Editing an antibody Fv against the peptide chaperone PqqD

The target was the pyrroloquinoline quinone biosynthesis peptide chaperone PqqD from a Deltaproteobacteria bacterium, possibly just one domain of it: MIPATGKPSLAPKARLRFDRISGGDMLLYPERGLALNGTAASILKLCDGDRTVEGIVGELHREYLDRTDDDVRHEVSEFLEDLLKRGLLRVLG

The starting Fv was: VH: QVQLVQSGAEVKKPGASVKLSCKASGYSLTNSYINWVRQAPGQGLEWIGRILMPSGATSYAQKFQGRATLTADESTSTAYMELSSLRSEDTAVYFCARASALTNDYYMDYWGQGTLVTVSS VL: DIQMTQSPSSLSASVGDRVTITCRASQSIGYSLNWYQQKPGKAPKLLIYAADYLQSGVPSRFSGSGSGTDFTLTISSLQPEDFATYYCQQDYSDVDTFGQGTKVEIK

Backbone model:
């Protein structure tokens, strides 16, 4: 579990790119790609190595006011932990 | 943590319909698929279809197209599967299973306990 | 629909053995393959996703490999609790399909 004070960023091998053919964002790494929905892309755009997980949740919650803080927190944590398991994310803190 | 609680066992006659429910608790199903998978006695797993929460977009296995109908009630975080024109070979345990819709990976990480549907004359 | 073929249909092995189960897709599916374990009377449990990533809480003796059409689940040292049926499932297309299953019996 990534701590709320952790500061996630993309691993050096991974890049976030908009794919004009699919019309959506992709997370690219040497042998693979992962299509992202709009929520996932928004999460990753906030993963700058300076924002904490708590800060990311707060910023997304302001953008998605019809969702509870707990729902946004769960979704962010689940997504970031998946990326960490894949070696696509670094966490300082 | 997501928990999926399914409706109780059903006994039906051939030609009838059944409507099963799958309720999520603990967290919202926003940006989630609910999949339906069945397993006849002594047989393997068979995917029926999935529904995207909250939009309601569906996909079905060809075998079930026209017989299975997936719906959802966003306000109660409940997905439904209706199967019509039941036959004895539809006797099975029916599972619901959640997959995140944040990416194009649709692995099913949370499963309901299953609902037994028995179709007999 | 994409067909998934598992081999073998069943096997018996001793505790400590290395066990290998294969899954073949009827077309290339990239890395879009998941593995599940199911014990009698229980719902399936996710083991491996996206060909080779281990789900949380799954013992490290389980591993996945492969891409394209040929995939493998390996149990490096079989334990008594690994007696179960194993399924592969593709999630490449909008329509999922499962393999027919592989039953693993402990001698």
């Amino acid at each position: 579990m990534i701590p709320a004070t952790g500061k996630p960023s993309l691993a050096p091998k991974a890049r976030l790119r908009f794919d004009r053919i699919s019309g959506g964002d992709m997370l690219l790494y040497p042998e693979r790609g992962l299509a992202l929905n709009g929520t996932a892309a928004s999460i990753l755009k906030l993963c700058d190595g300076d924002r904490t997980v708590e800060g990311i949740v707060g910023e997304l919650h302001r953008e998605y006011l019809d969702r509870t803080d707990d729902d946004v927190r769960h979704e962010v944590s689940e997504f970031l932990e998946d990326l960490l398991k894949r070696g696509l994310l670094r966490v300082l803190g | 943590q997501v928990q999926l609680v399914q409706s109780g066992a059903e006994v039906k006659k051939p030609g009838a319909s059944v409507k099963l429910s799958c309720k999520a608790s603990g967290y919202s199903l926003t940006n989630s698929y609910i999949n339906w998978v069945r397993q006849a006695p002594g047989q393997g797993l068979e995917w029926i279809g999935r529904i995207l929460m909250p939009s309601g977009a569906t996909s079905y296995a060809q075998k079930f197209q026209g017989r299975a109908t997936l719906t959802a009630d966003e306000s109660t975080s409940t997905a439904y599967m209706e199967l019509s024109s039941l036959r004895s070979e539809d006797t099975a345990v029916y599972f619901c299973a959640r997959a995140s819709a944040l990416t194009n990976d649709y692995y099913m990480d949370y499963w309901g306990q299953g609902t037994l549907v028995t179709v007999s004359s | 629909d994409i067909q998934m073929t598992q081999s073998p249909s069943s096997l018996s092995a001793s505790v400590g053995d290395r066990v290998t189960i294969t899954c073949r897709a009827s077309q290339s599916i990239g890395y879009s393959l998941n593995w599940y374990q199911q014990k009698p009377g229980k719902a399936p449990k996710l083991l491996i996703y996206a060909a080779d990533y281990l789900q949380s809480g799954v013992p490290s003796r389980f591993s996945g490999s492969g891409s394209g059409t040929d995939f493998t689940l390996t149990i490096s040292s079989l334990q008594p609790e690994d007696f179960a049926t194993y399924y592969c499932q593709q999630d490449y297309s909008d329509v999922d399909t499962f393999g027919q299953g592989t039953k693993v019996e402990i001698k």

The site combined a strand and loop segment, from Arg32 through Leu34, Ala35 and Asn37, with helical residues including Thr39, Ala40 and a charged run from Asp71 to Arg86. CDR-H3 lay in the middle, CDR-H1 reached toward Arg67, Asp71 and His74, and the light chain covered Arg32, Lys85 and Arg86.

All structures and changes in binding here were computed, and none was measured. Numbering is sequential along each chain. Binder residues carry VH or VL, and unlabelled residues belong to the target. At each step a script edited the incumbent, meaning the best design so far.

Step 1 was VH N31H in CDR-H1. VH Asn31 had hydrogen bonded to Asn37, Thr39 and Glu75. With N31H in place, the binder was predicted to underperform the incumbent by a wide margin. Histidine kept the bonds to Thr39 and Glu75 and pressed against both, but lost Asn37. A compact amide can donate and accept hydrogen bonds in a tight space, and the larger ring probably could not reproduce that geometry. The edit was dropped.

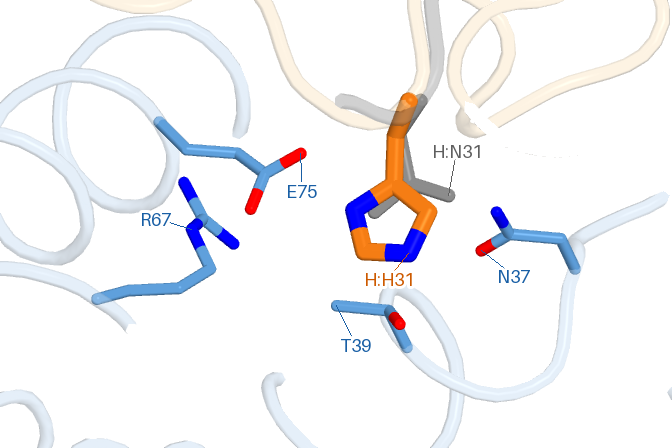
VH N31H near Asn37, Thr39, Arg67 and Glu75, with the old side chain gray, the new one orange and target residues blue. The close-ups each come from a single predicted structure, whose polar contacts are dashed; a bond that most other predictions lack is treated as absent in the text.

Step 2 was VH Y107I + VL Y49L. Both tyrosines, one in CDR-H3 and one in the framework, had hydrogen bonded to Asp82, and VL Tyr49 also rested against Asp82 and Arg86. Looking at this pair, the predicted binding verdict was strongly unfavorable. The variant could not be placed reliably on the target, so there were no new contacts to read. Aliphatic side chains offer a carboxylate no hydrogen bond, which may have mattered, but the two edits could not be judged separately.

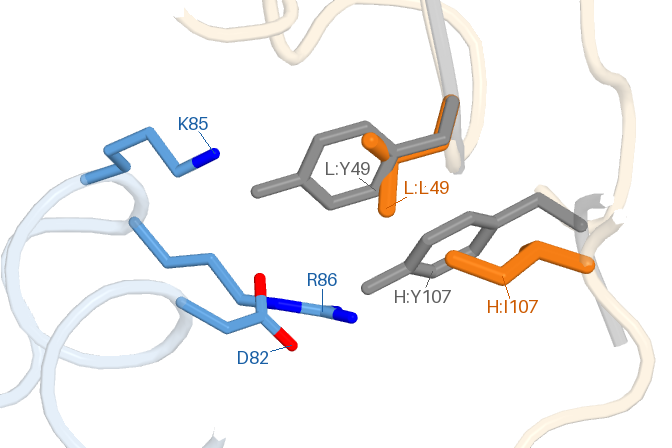
VL Y49L + VH Y107I, overlaid on the incumbent's pose, with Asp82, Lys85 and Arg86.

Step 3 tried VL Y49T + VL S56K, replacing that same framework tyrosine and a CDR-L2 serine that hydrogen bonded to Lys85. These edits in the binder: likely a far poorer binder than the incumbent. Again the modelled binding position was uncertain. Threonine has a hydroxyl but lacks tyrosine's reach, and the new lysine would have brought positive charge toward Lys85. Either could have been responsible.

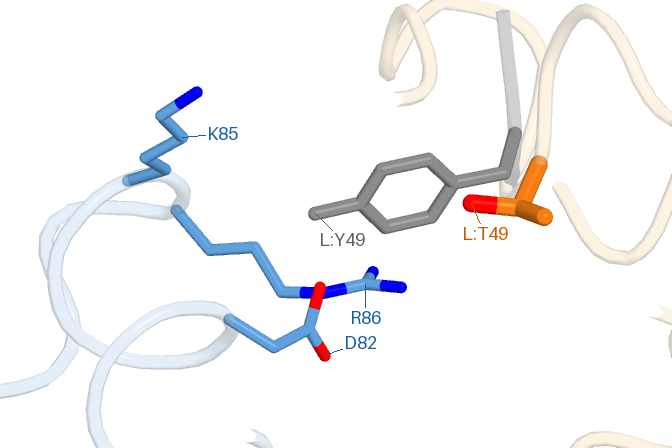
VL Y49T with Asp82, Lys85 and Arg86.

Step 4 was VH L102K + VH D105W in CDR-H3. VH Leu102 had nestled among Thr39, Ala40, Glu75 and Phe79 while its backbone bonded to that of Asn37, and VH Asp105 had formed a salt bridge with Arg86. With both edits in place, the binder was predicted to fall far short of the incumbent. No trustworthy arrangement of the complex emerged. Putting a charge in a partly nonpolar pocket and trading a salt bridge for a bulky ring were both plausible causes.

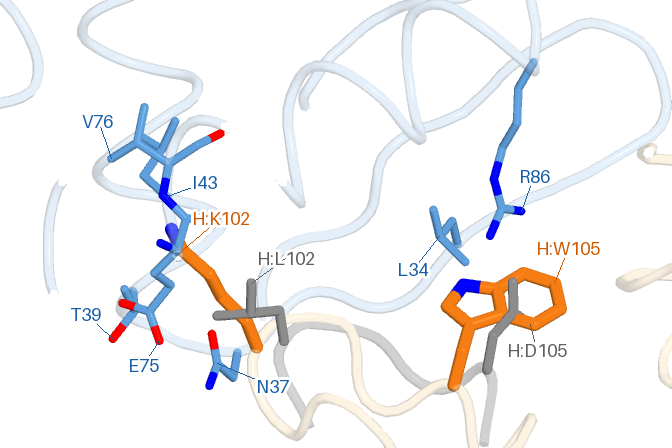
VH L102K + VH D105W, overlaid on the incumbent's pose, with Leu34, Asn37, Thr39, Glu75 and Arg86 among the residues drawn.

Step 5 was VH Y27W + VH Y110L. VH Tyr27 in CDR-H1 had leaned on His74, while VH Tyr110 in CDR-H3 only grazed Glu78. The predicted verdict on this pair was heavily unfavorable. Tryptophan hardly reached His74, leucine had no lasting target contact, and VH Ser28 stopped resting against Asp71. The larger ring may have unsettled CDR-H1, though the leucine could not be excluded as a cause.

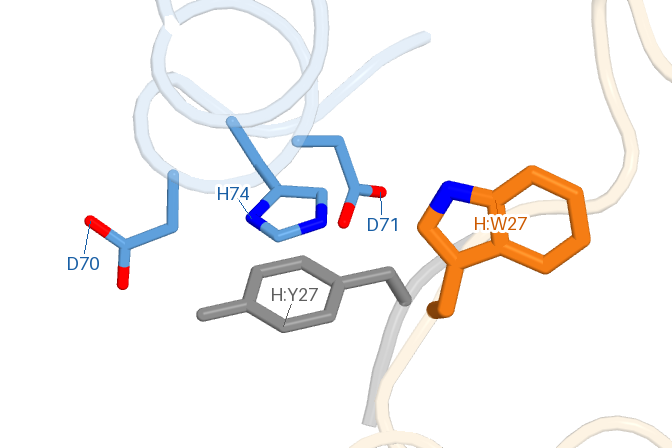
VH Y27W with Asp70, Asp71 and His74.

Step 6 was VL D52N in CDR-L2, where the aspartate had formed a salt bridge with Arg32. D52N in the binder: likely on par with the incumbent. Asparagine hydrogen bonded to Arg32 instead, and VL Gln55 lost its bond to Lys85. A neutral partner seemed enough for this arginine, perhaps because water weakens an exposed salt bridge anyway. The starting design remained the incumbent.

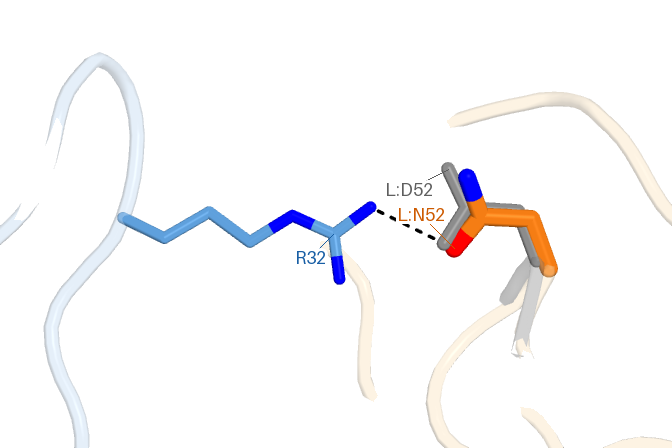
VL D52N with Arg32.

Step 7 was VL Y49W, changing on its own the tyrosine that bonded to Asp82 and lay against Arg86. With Y49W in place, the binder was predicted to underperform the incumbent. Tryptophan covered Asp82, Lys85 and Arg86 but made no hydrogen bond to Asp82. Its neighbors suffered too: VL Ala50 lost its backbone bond to Arg32, VL Tyr53 its packing there, and VL Gln55 its bond to Lys85. Together with the leucine and threonine variants, this suggested that the position needed both tyrosine's shape and its well-placed hydroxyl.

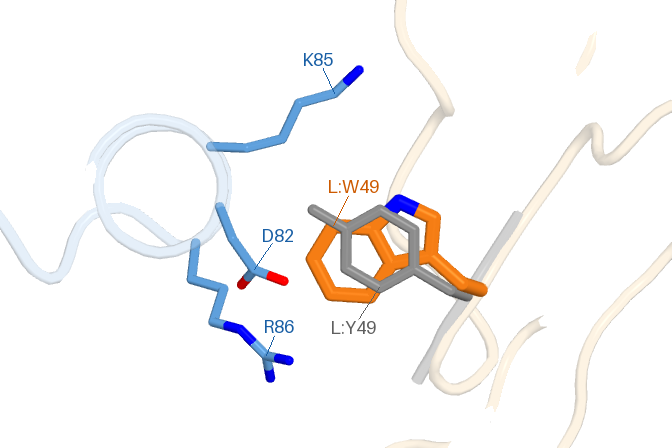
VL Y49W with Asp82, Lys85 and Arg86.

Step 8 was VH Y110N + VL D52N, replacing the tyrosine that brushed Glu78 and the aspartate paired with Arg32. Looking at this combination, the predicted binding verdict was favorable, and it became the incumbent. VL Asn52 again hydrogen bonded to Arg32, while VH Asn110 made no consistent target contact. Packing was lost between VH Ser28 and Asp71 and between VL Tyr49 and Arg86. Since D52N alone had been neutral, the gain pointed to Y110N, alone or in combination, but the contacts did not explain it.

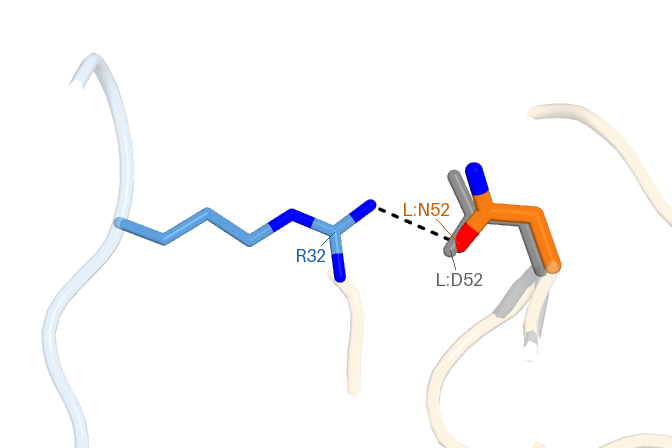
VL D52N with Arg32.

Step 9 was VH Y106N, at a CDR-H3 position with no persistent target contact. Y106N in the binder: likely about level with the incumbent. Asparagine did not engage the target either. VH Asn104 lost a hydrogen bond to the Ala35 backbone, and VH Asp105 came close to the like-charged Asp82, hinting at a small loop adjustment. The edit was not kept.

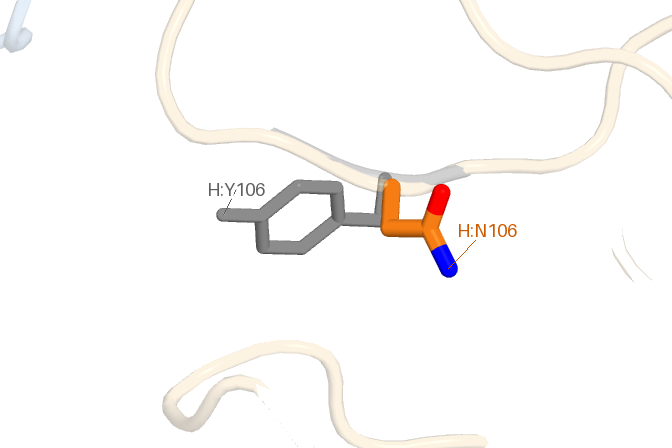
VH Y106N, with no target residue close enough to draw.

Step 10 was VH T30E + VH Y107N. VH Thr30 in CDR-H1 had rested against Arg67, and VH Tyr107 had bonded to Asp82. With these in place, the binder was predicted to do worse than the incumbent. Glutamate kept the packing and added a salt bridge to Arg67, but asparagine fell out of contact and VH Ser28 lost its backbone bond to Asp71. Those losses may have outweighed the new ion pair, although neither edit was tested alone.

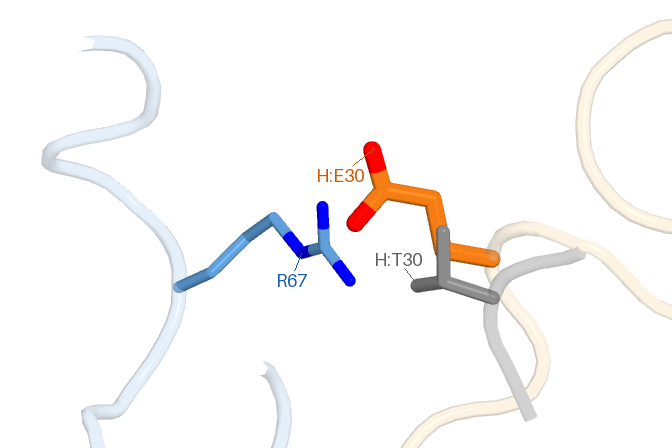
VH T30E with Arg67.

Step 11 was VL Y31A in CDR-L1, where the ring had lain against Arg32. The predicted binding verdict on Y31A was unfavorable. Alanine scarcely reached the arginine, and both the VL Asn52 hydrogen bond and the VL Tyr53 packing to it disappeared. VL Leu54 gained a backbone bond to Lys85. Aromatic faces suit arginine's flat guanidinium group, and this ring probably held Arg32 where its other partners could reach it.

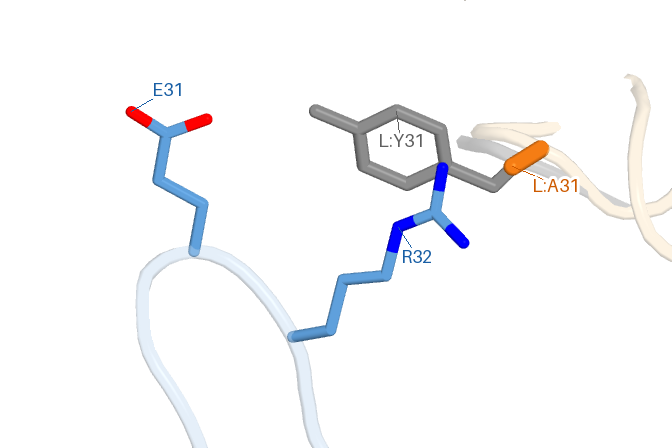
VL Y31A with Glu31 and Arg32.

Step 12 was VH L102R, replacing the leucine seated among Thr39, Ala40, Glu75 and Phe79. L102R in the binder: likely a much poorer binder than the incumbent. Arginine kept the backbone bond to Asn37, touched Phe79 and formed salt bridges with Glu75 and Glu78. However, it gave up Thr39 and Ala40, and VH Asn31 lost its bond to Glu75. The nearby acids made a positive charge look attractive, but a snug nonpolar fit was apparently worth more.

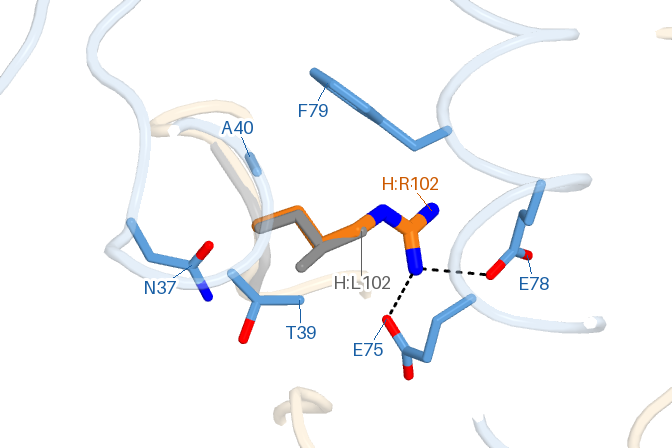
VH L102R with Asn37, Thr39, Ala40, Glu75, Glu78 and Phe79.

Step 13 was VH D109N + VL D94S. VH Asp109 in CDR-H3 had sat near the like-charged Glu78, while VL Asp94 in CDR-L3 had no regular target contact. With both in place, the binder was predicted to outperform the incumbent, and both were carried forward. VH Asn109 hydrogen bonded to Glu78, and VL Ser94 stayed out of contact. VH Tyr27 reached Asp70, VH Ser28 gained a bond to Asp71 and VL Tyr49 met Lys85, while VH Asn31 lost some packing with Glu75. Relieved repulsion was a reasonable explanation, but both edits removed negative charge and neither was isolated.

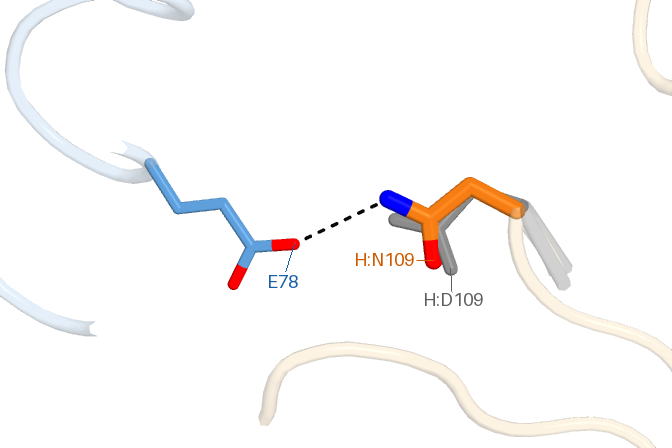
VH D109N with Glu78.

Step 14 was VH D105E, at the aspartate bridging to Arg86. Looking at D105E, the predicted binding verdict was favorable, making this the new incumbent. Glutamate kept the salt bridge and added contact with Leu34, though it lay near the like-charged Asp82. VL Tyr49 gained a bond to Lys85 and regained its packing with Arg86. The extra methylene probably let the side chain touch Leu34 while still reaching the arginine. The gain came despite losing the bonds from VH Tyr107 to Asp82 and VH Asn109 to Glu78, along with VH Tyr27's contact with Asp70, so none of those appeared essential.

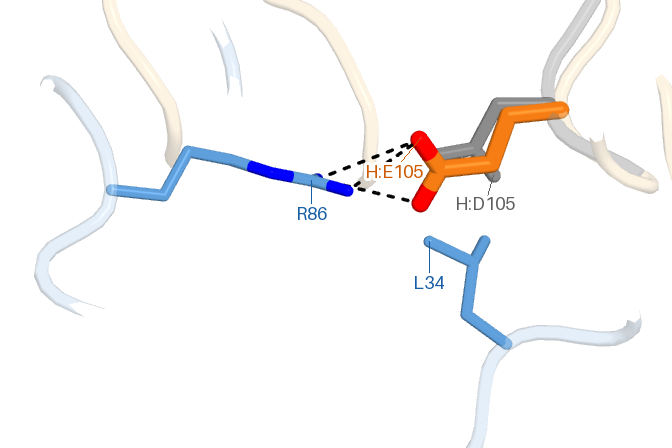
VH D105E with Leu34 and Arg86.

Step 15 was VH S28D + VL Y31F. VH Ser28 had bonded to Asp71 through backbone and side chain, and VL Tyr31 had lain against Arg32. This pair in the binder: likely no better or worse than the incumbent. Aspartate gained a salt bridge to Arg67 but exchanged the Asp71 hydrogen bonds for close contact between like charges, effects that may have cancelled. Phenylalanine still covered Arg32, consistent with the ring mattering more than the hydroxyl. Neither edit was kept.

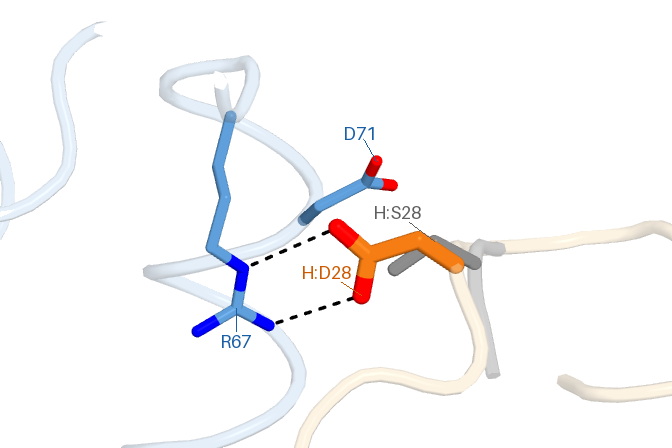
VH S28D with Arg67 and Asp71.

Step 16 was VH L102I + VL Q55R. The leucine still filled its pocket beside Thr39 and Phe79, while VL Gln55 in CDR-L2 by then only skimmed Lys85. With these in place, the binder was predicted to underperform the incumbent badly. Isoleucine kept Ala40, Glu75, Phe79 and the Asn37 backbone bond but lost Thr39, and arginine found no stable partner. VH Asn104 lost a bond to the Ala35 backbone, and VL Tyr49 lost hold of Lys85. Branching nearer the backbone may have spoiled the pocket fit, or the new charge may have repelled Lys85.

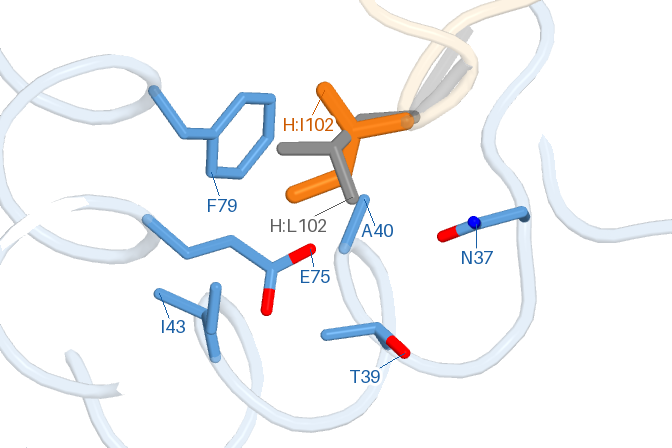
VH L102I with Asn37, Thr39, Ala40, Ile43, Glu75 and Phe79.

The best design was the one from step 14, carrying VH D105E + D109N + Y110N and VL D52N + D94S. It was predicted to bind far better than the start, with a confidently modelled interface.

Its sequence was: VH: QVQLVQSGAEVKKPGASVKLSCKASGYSLTNSYINWVRQAPGQGLEWIGRILMPSGATSYAQKFQGRATLTADESTSTAYMELSSLRSEDTAVYFCARASALTNEYYMNNWGQGTLVTVSS VL: DIQMTQSPSSLSASVGDRVTITCRASQSIGYSLNWYQQKPGKAPKLLIYAANYLQSGVPSRFSGSGSGTDFTLTISSLQPEDFATYYCQQDYSSVDTFGQGTKVEIK

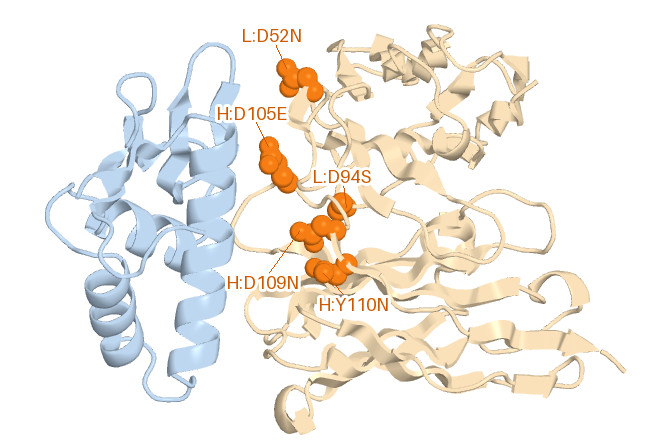
The final complex, with the target pale blue, the binder pale orange and side chains that differ from the start as orange spheres.

For this target, the predictions favored a CDR-H3 whose backbone paired with Ala35 and Asn37, with leucine at VH 102 filling the pocket by Thr39, Ala40 and Phe79. Around it they favored a small amide at VH 31 for Asn37, Thr39 and Glu75, glutamate at VH 105 for Leu34 and Arg86, and tyrosine at VL 49 for Asp82, Lys85 and Arg86. Arg32 was best served by an aromatic ring at VL 31 and accepted a neutral partner at VL 52. On evidence from paired edits only, they also leaned toward keeping VH Tyr27 against His74 and using asparagine at VH 109 and 110, with VH Arg98 still pairing with Glu78.

The changes the predictions argued against were larger rings at VH 31 or VL 49, stripping the ring from VL 31, and positive charge at VH 102. Variants that added positive charge near Lys85 also fared poorly, though always alongside another edit. No variant that gained a new salt bridge was predicted to bind better, so preserving the close fit looked more valuable than chasing this surface's many charges.